The target is FMN reductase (NADPH) from Pseudomonas.

Target sequence: MLVVSLSGSPSPKSRSGVVLAHASRWLQSHGVEVTTLRIRDFNAEDLLFARFDSPQVLEFIEAVRQADGLLIGTPVYKASFSGALKTLLDLLPERALHGKVVLPLATGGSIAHMLAVDYALKPVLSALKSQEVLHGIFAIDTQISYDDNEEGGTLDEILTERLHEGLEHFHHGLQRRLQARHKQAGGHLQLAL

Starting minibinder sequence: SSLSEEGMAKIARMRQLLLEMAPGIDELQPQPRAVYQAKIDEFEAIADELQAVIDAMEAAAGDDEEALAEVEYQRDYLRDYKYYLRLIEAQVQ

Backbone model:
């Protein structure tokens, strides 16, 4: 199983980046291959001016095409996901998330920010035709501590438990999608019965 | 299903209650527990009702993977919203 971890933070030191790093390690320990892409590593003019033929953008599109699922992490900015993340999502082709499981992750300073996932990010993911967008994880900034490493840090016990449950559901969703493909289309010779 | 629609309606009401209480937390002024107590009580009652709906959904699901996925989805909402209420309660003391 292949997962793209997409970090929507423009900052190298970000709480959402810490959560994504923990999520990626959990998935890897459960036999999932994870490709990490970070918005801040893209050429900013390619994103801002919608350069669909940029090598970095084409690599992103291909990584998403190959993935069985996505982790999408973002800070909450102005009651929404980051504008930087939106510039990259805008470059995805129509139906780019079709047949994929998506786990949204957001971090913010207020409980009221929990709505950014439901009311801002999920409609965009639905427009990209994801068939299974999970409930997602919203973390309060105080549940996350930095260490000396970029995107290194510690999650409190409650957030850790919640994240692991969300990842178990995500992993189960990946397995369901693979099984459904074998039954219907992805196993043509297997389905000759 | 009608159970799934009932569960989502309860989630929507719990969300509304959290939002009505959250502005008091985002403000830098103390709010007495009594201002929030009626909303907390309503939230907790709906949380119990939602738990019962989720249990019924699980019992009805059997081996249906889509139905079980819906059970997990609503169970995640219930757990997270109860946690958010605890954070609100800690701040209104």
């Amino acid at each position: 199983m292949l997962v793209v971890s997409l970090s929507g933070s423009p900052s190298p030191k970000s709480r959402s980046g810490v959560v994504l790093a923990h999520a990626s390690r959990w998935l890897q320990s459960h036999g999932v291959e994870v490709t990490t892409l970070r918005i801040r590593d893209f050429n900013a003019e390619d994103l801002l001016f919608a350069r669909f033929d940029s090598p970095q953008v084409l690599e992103f599109i291909e990584a998403v095409r190959q993935a069985d699922g996505l982790l999408i992490g973002t800070p909450v900015y102005k009651a929404s996901f980051s504008g930087a993340l939106k510039t990259l999502l805008d470059l995805l082709p129509e139906r780019a998330l079709h047949g994929k499981v998506v786990l949204p992750l957001a971090t913010g300073g207020s409980i009221a920010h929990m709505l950014a996932v439901d009311y801002a990010l999920k409609p965009v993911l639905s427009a990209l035709k994801s068939q299974e967008v999970l409930h997602g994880i919203f973390a309060i900034d105080t549940q996350i501590s930095y260490d000396d490493n970029e995107e290194g840090g510690t999650l409190d016990e409650i957030l850790t438990e919640r994240l692991h449950e969300g990842l178990e559901h995500f992993h189960h969703g990946l397995q369901r999608r693979l099984q459904a493909r074998h039954k219907q289309a992805g196993g043509h010779l297997q389905l000759a019965l | 299903s009608s159970l799934s629609e009932e569960g989502m309606a309860k989630i929507a009401r719990m969300r509304q209650l959290l939002l009505e209480m959250a502005p008091g937390i985002d403000e830098l002024q103390p709010q007495p527990r009594a201002v929030y107590q009626a909303k907390i009580d309503e939230f907790e009652a709906i949380a119990d009702e939602l738990q019962a709906v989720i249990d019924a959904m699980e019992a009805a699901a059997g081996d249906d993977e889509e139905a079980l996925a819906e059970v997990e989805y609503q169970r995640d909402y219930l757990r997270d919203y109860k946690y958010y209420l605890r954070l609100i309660e800690a701040q209104v003391q």

All structures and binding outcomes here come from prediction, and none has been measured.

## Step 1: Y83→M

The edit Y83→M, in the binder's helix 3, is predicted to be deleterious relative to the starting design, which remains the reference (the best design so far). The tyrosine hydrogen-bonds to target Q143 and rests against both Q143 and I158. Methionine only grazes I158, so the lost bond and reduced packing probably explain the drop.

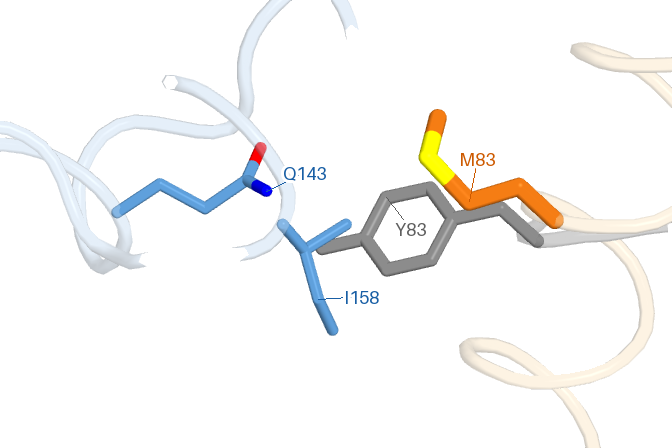
Y83→M, with the old side chain in gray, the new one in orange and target Q143 and I158 in blue. Here and below, any dashes link polar atoms that lie close in one sampled model; the text goes by what most predictions agree on, which may be fewer bonds.

## Step 2: E72→T

E72→T, in helix 3, is predicted to be neutral and is not kept. The glutamate only brushes target H169, and threonine makes no lasting contact, so there seems little to lose. Binder R79 also comes near the like-charged target R162, at no evident net cost.

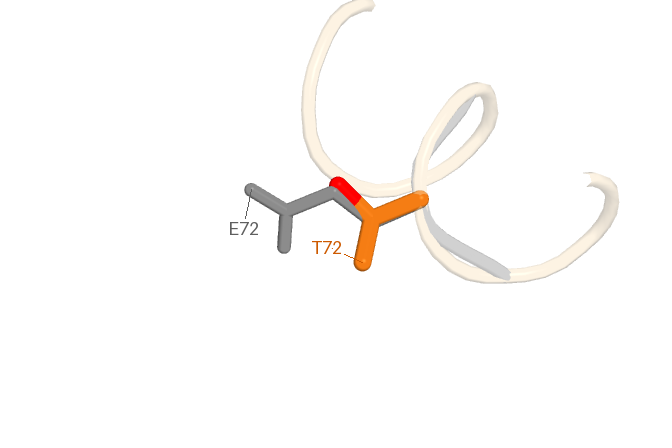
E72→T, with the old binder laid onto the new pose and no target residue near enough to draw.

## Step 3: Y83→E

Y83→E is predicted to be strongly deleterious, and the reference stands. The variant cannot be placed on the target with confidence, so its contacts are unknown. A shorter, charged side chain is probably a poor substitute for a ring that both covers hydrophobic target I158 and bonds to Q143.

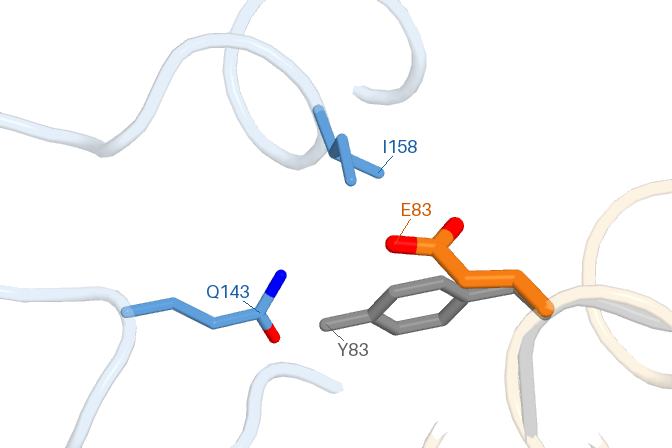
Y83→E laid onto the earlier design's pose, beside target Q143 and I158.

## Step 4: D76→Q

The prediction for D76→Q, in helix 3, is neutral, so D76 stays. Aspartate forms a salt bridge with target R162 and a hydrogen bond with H169. Glutamine gives up both, but stays against target H135 and adds a hydrogen bond to its backbone, which may offset the loss.

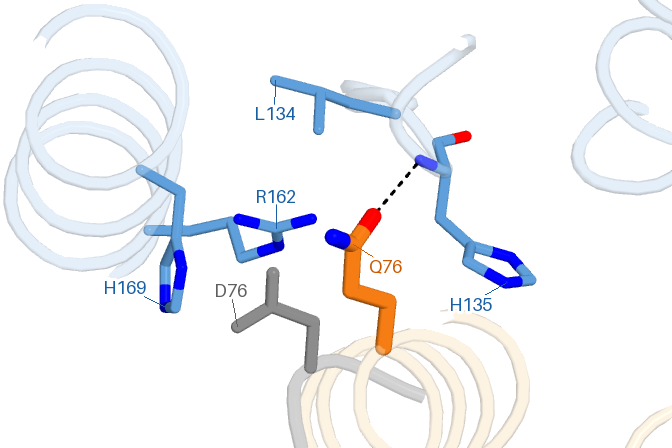
D76→Q among target L134, H135, R162 and H169.

## Step 5: L19→Q

In helix 1, L19→Q is predicted to be beneficial, and the variant becomes the reference. Both side chains lie against target L115, so the contacts do not explain the gain. A polar amide may be more comfortable here if the site is partly exposed to water.

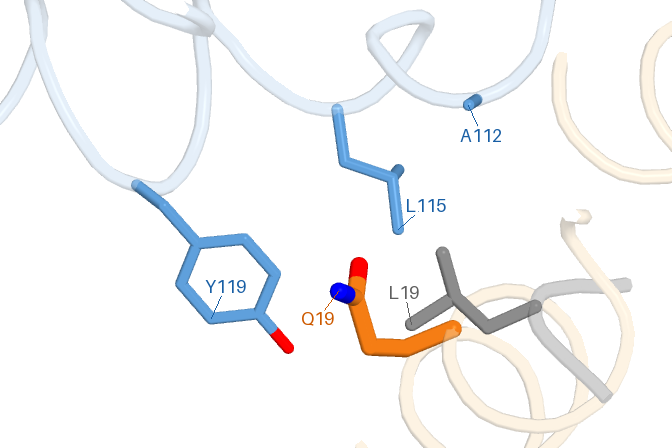
L19→Q with target A112, L115 and Y119.

## Step 6: Q91→T

Q91→T, near the end of helix 3, is predicted to be neutral and is not carried forward. Either residue makes only glancing contact with target I111. Elsewhere, binder Q19 meets target Y119 and binder I25 meets target I111, without a net gain.

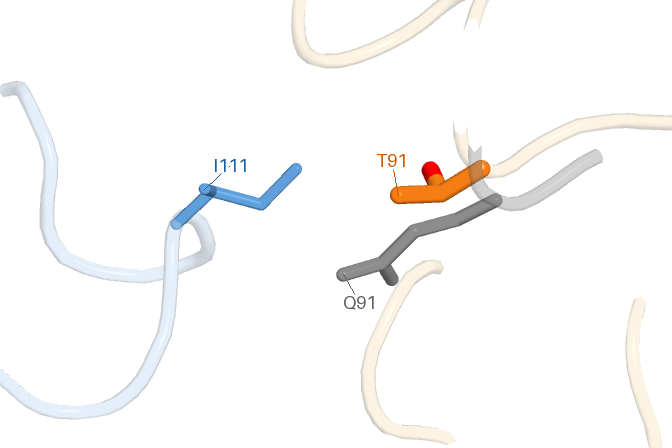
Q91→T next to target I111.

## Step 7: Q19→F

Q19→F is predicted to be deleterious, so the reference keeps Q19. Phenylalanine sits on target L115 as glutamine does. Some packing is gained elsewhere, but two hydrogen bonds disappear: binder D26 to target S110, and binder Y83 to target Q143. The bulky ring may disturb the fit beyond its own site.

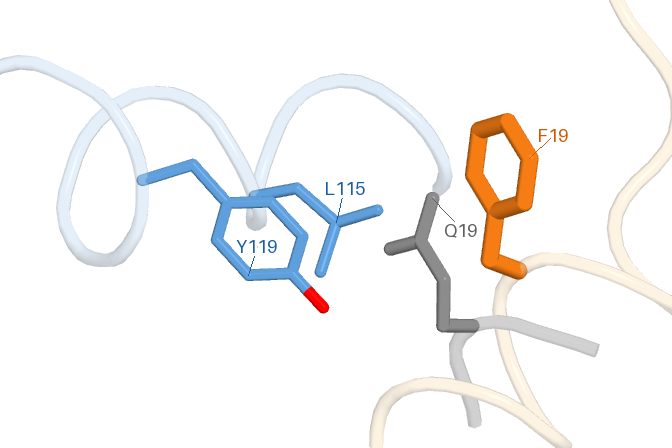
Q19→F beside target L115 and Y119.

## Step 8: Y83→N

A strongly deleterious effect is predicted for Y83→N, which is dropped. In the reference, tyrosine bonds to target Q143 and lies along I158 and R162, while the variant has no reliable pose. Asparagine can form hydrogen bonds but probably lacks the reach and surface. Together with methionine and glutamate, it suggests that the site favors a large ring with a polar tip.

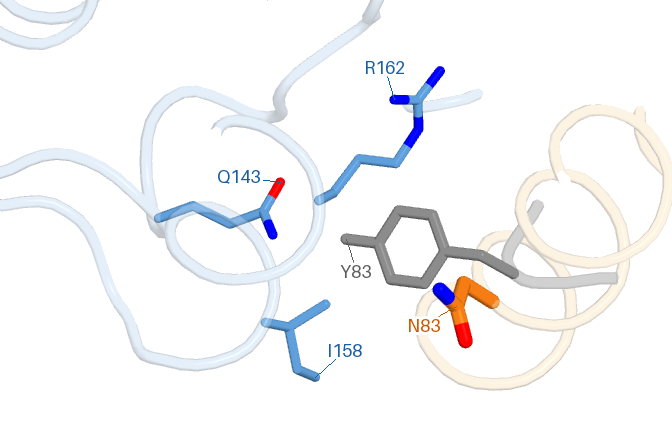
Y83→N with target Q143, I158 and R162.

## Step 9: A22→Q

A22→Q, in helix 1, is predicted to be deleterious, and A22 stays. Alanine lightly touches target I111, A112 and M114. Glutamine presses against M114 and bonds to the I111 backbone, but binder D26 loses its hydrogen bond to target S110. The longer side chain may crowd this target loop despite its added contacts.

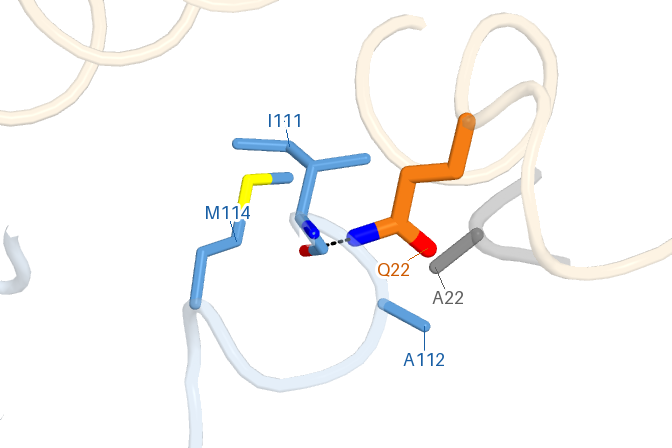
A22→Q beside target I111, A112 and M114.

## Step 10: R15→D

The helix 1 charge reversal R15→D is predicted to be deleterious and is not kept. Arginine leans on target L115, whereas aspartate scarcely reaches L115 and Y119. Besides losing packing, the edit puts a negative charge in the vicinity of target D118, the arginine's salt-bridge partner in the starting design, which may add repulsion.

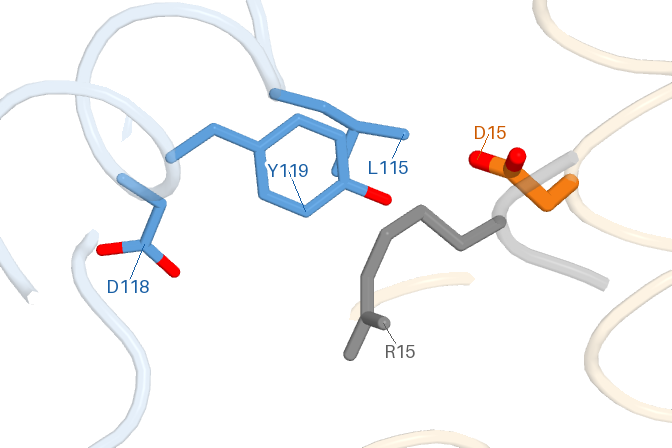
R15→D with target L115, D118 and Y119.

## Step 11: R79→N

R79→N, in helix 3, is predicted to be neutral, leaving the reference unchanged. Arginine rests on target E165, and asparagine only skims E165 and R162. The arginine's contact therefore appears to contribute little.

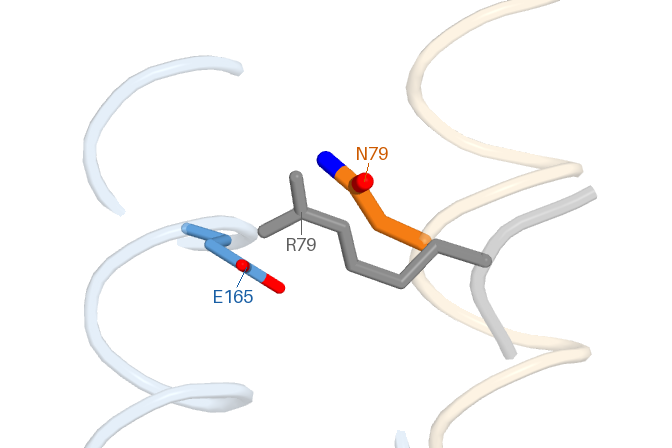
R79→N next to target E165.

## Step 12: R79→H

For R79→H the prediction is neutral, and R79 is retained. Histidine trades the packing against target E165 for faint contacts with R162, E165 and H169, while binder D80 settles against target R162. Three quite different side chains fare alike, which suggests a tolerant position.

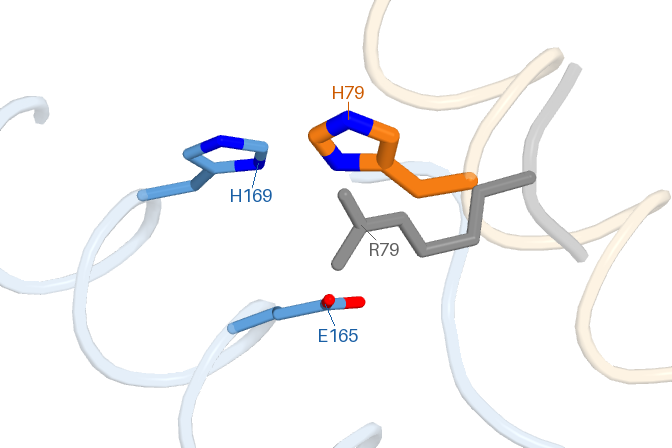
R79→H with target E165 and H169.

## Step 13: D80→E

D80→E, in helix 3, is predicted to be strongly beneficial and joins Q19 in the new reference. Both acids contact target H135 and form a salt bridge with R162. The new packing appears elsewhere: binder Q19 against target Y119, binder I25 against target I111, and binder Y84 against target H135. The extra methylene may preserve the salt bridge while letting both helices seat more closely.

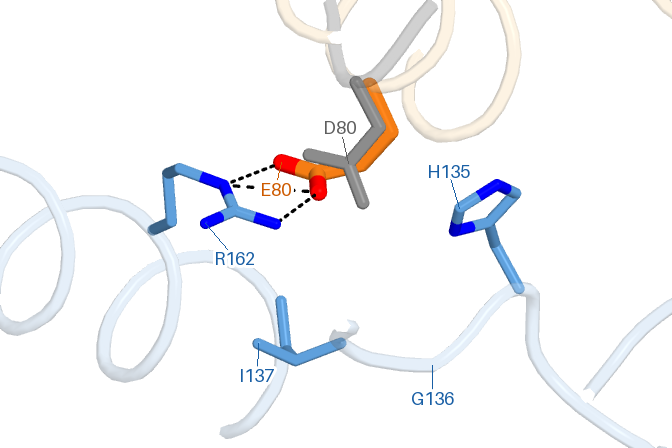
D80→E among target H135, G136, I137 and R162.

## Step 14: E80→K

E80→K is predicted to be strongly deleterious, so E80 stays. Lysine still touches target H135, but pairs with D118 instead of R162, and the pose shifts. Some new contacts form, while binder R15 and Q19 leave target Y119 and binder A22 leaves target A112. A salt bridge alone is apparently not enough, as its partner helps set the binder's position.

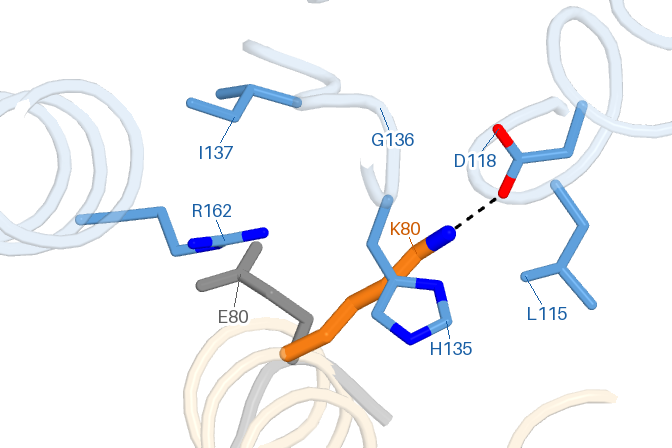
E80→K among target L115, D118, H135, G136, I137 and R162.

## Step 15: P32→Q

In helix 2, P32→Q is predicted to be beneficial and is carried into the reference. Neither residue has a stable contact with the target, so the effect is probably indirect. Binder A22 and L87 gain packing against target M114, and binder I25 against target A112. Removing proline's backbone constraint may let the binder adjust its shape.

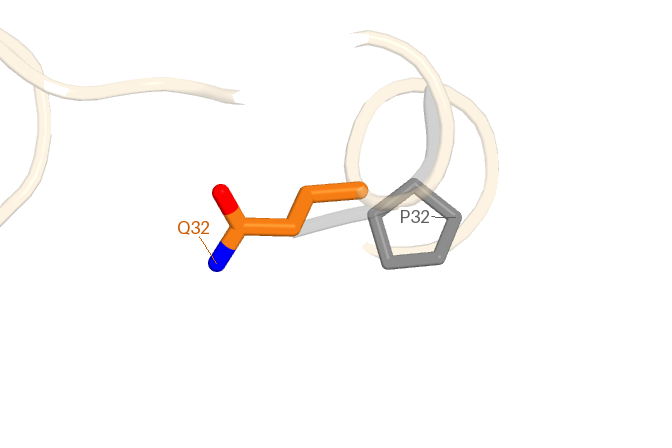
P32→Q, with no target residue close enough to be shown.

## Step 16: D76→G

D76→G is predicted to be strongly deleterious and is discarded. Aspartate in this reference contacts and hydrogen-bonds to target H169, while glycine merely brushes H135. Despite a few gains elsewhere, binder A69 loses target R176 and binder E72 loses target H169. Glutamine, in the starting design, gives up the H169 bond without penalty, so the likelier causes are the missing side chain and glycine's tendency to weaken a helix.

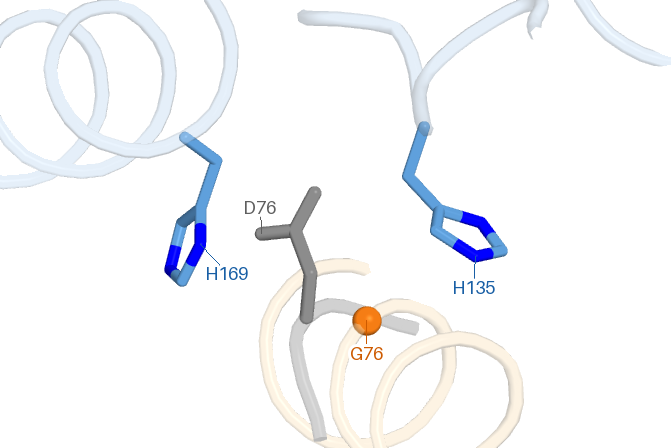
D76→G beside target H135 and H169.

## The best design

The best design is the reference from step 15, carrying L19→Q, P32→Q and D80→E. It is predicted to bind far better than the start, with a confidently modelled interface.

Final sequence: SSLSEEGMAKIARMRQLLQEMAPGIDELQPQQRAVYQAKIDEFEAIADELQAVIDAMEAAAGDDEEALAEVEYQRDYLREYKYYLRLIEAQVQ

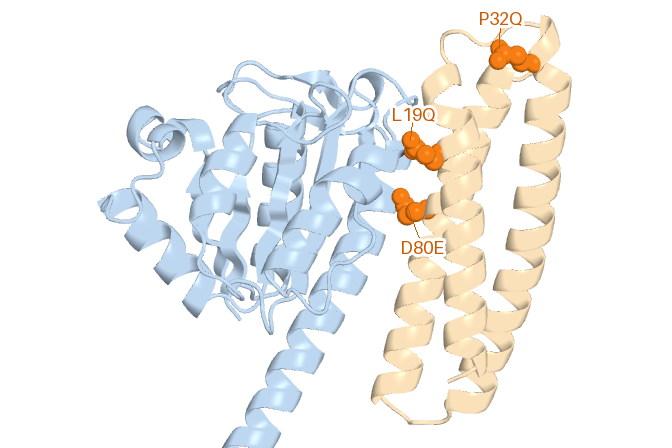
The final complex, with the target in pale blue, the binder in pale orange and the side chains that differ from the start as orange spheres.

## What this target wants from a binder

On binder helix 3, the predictions favor an acid at position 80 to pair with target R162, with glutamate well ahead of aspartate. They favor tyrosine at 83, reaching target Q143 and I158, and a side chain such as aspartate or glutamine at 76. Binder Y84, L87 and I88 cover a hydrophobic patch that includes target I111, M114, F138 and I140, although no edit tests them.

On helix 1, the predictions favor arginine at 15 near target D118, glutamine at 19 against target L115 and Y119, and a small residue at 22 beside the target's S110–A112 loop. Away from the interface, glutamine is preferred to proline at binder position 32. Binder positions 72, 79 and 91 tolerate the substitutions tried.

The edits to avoid are charge reversal at 15 or 80, glycine at 76, added bulk at 19 or 22, and methionine, glutamate or asparagine in place of Y83.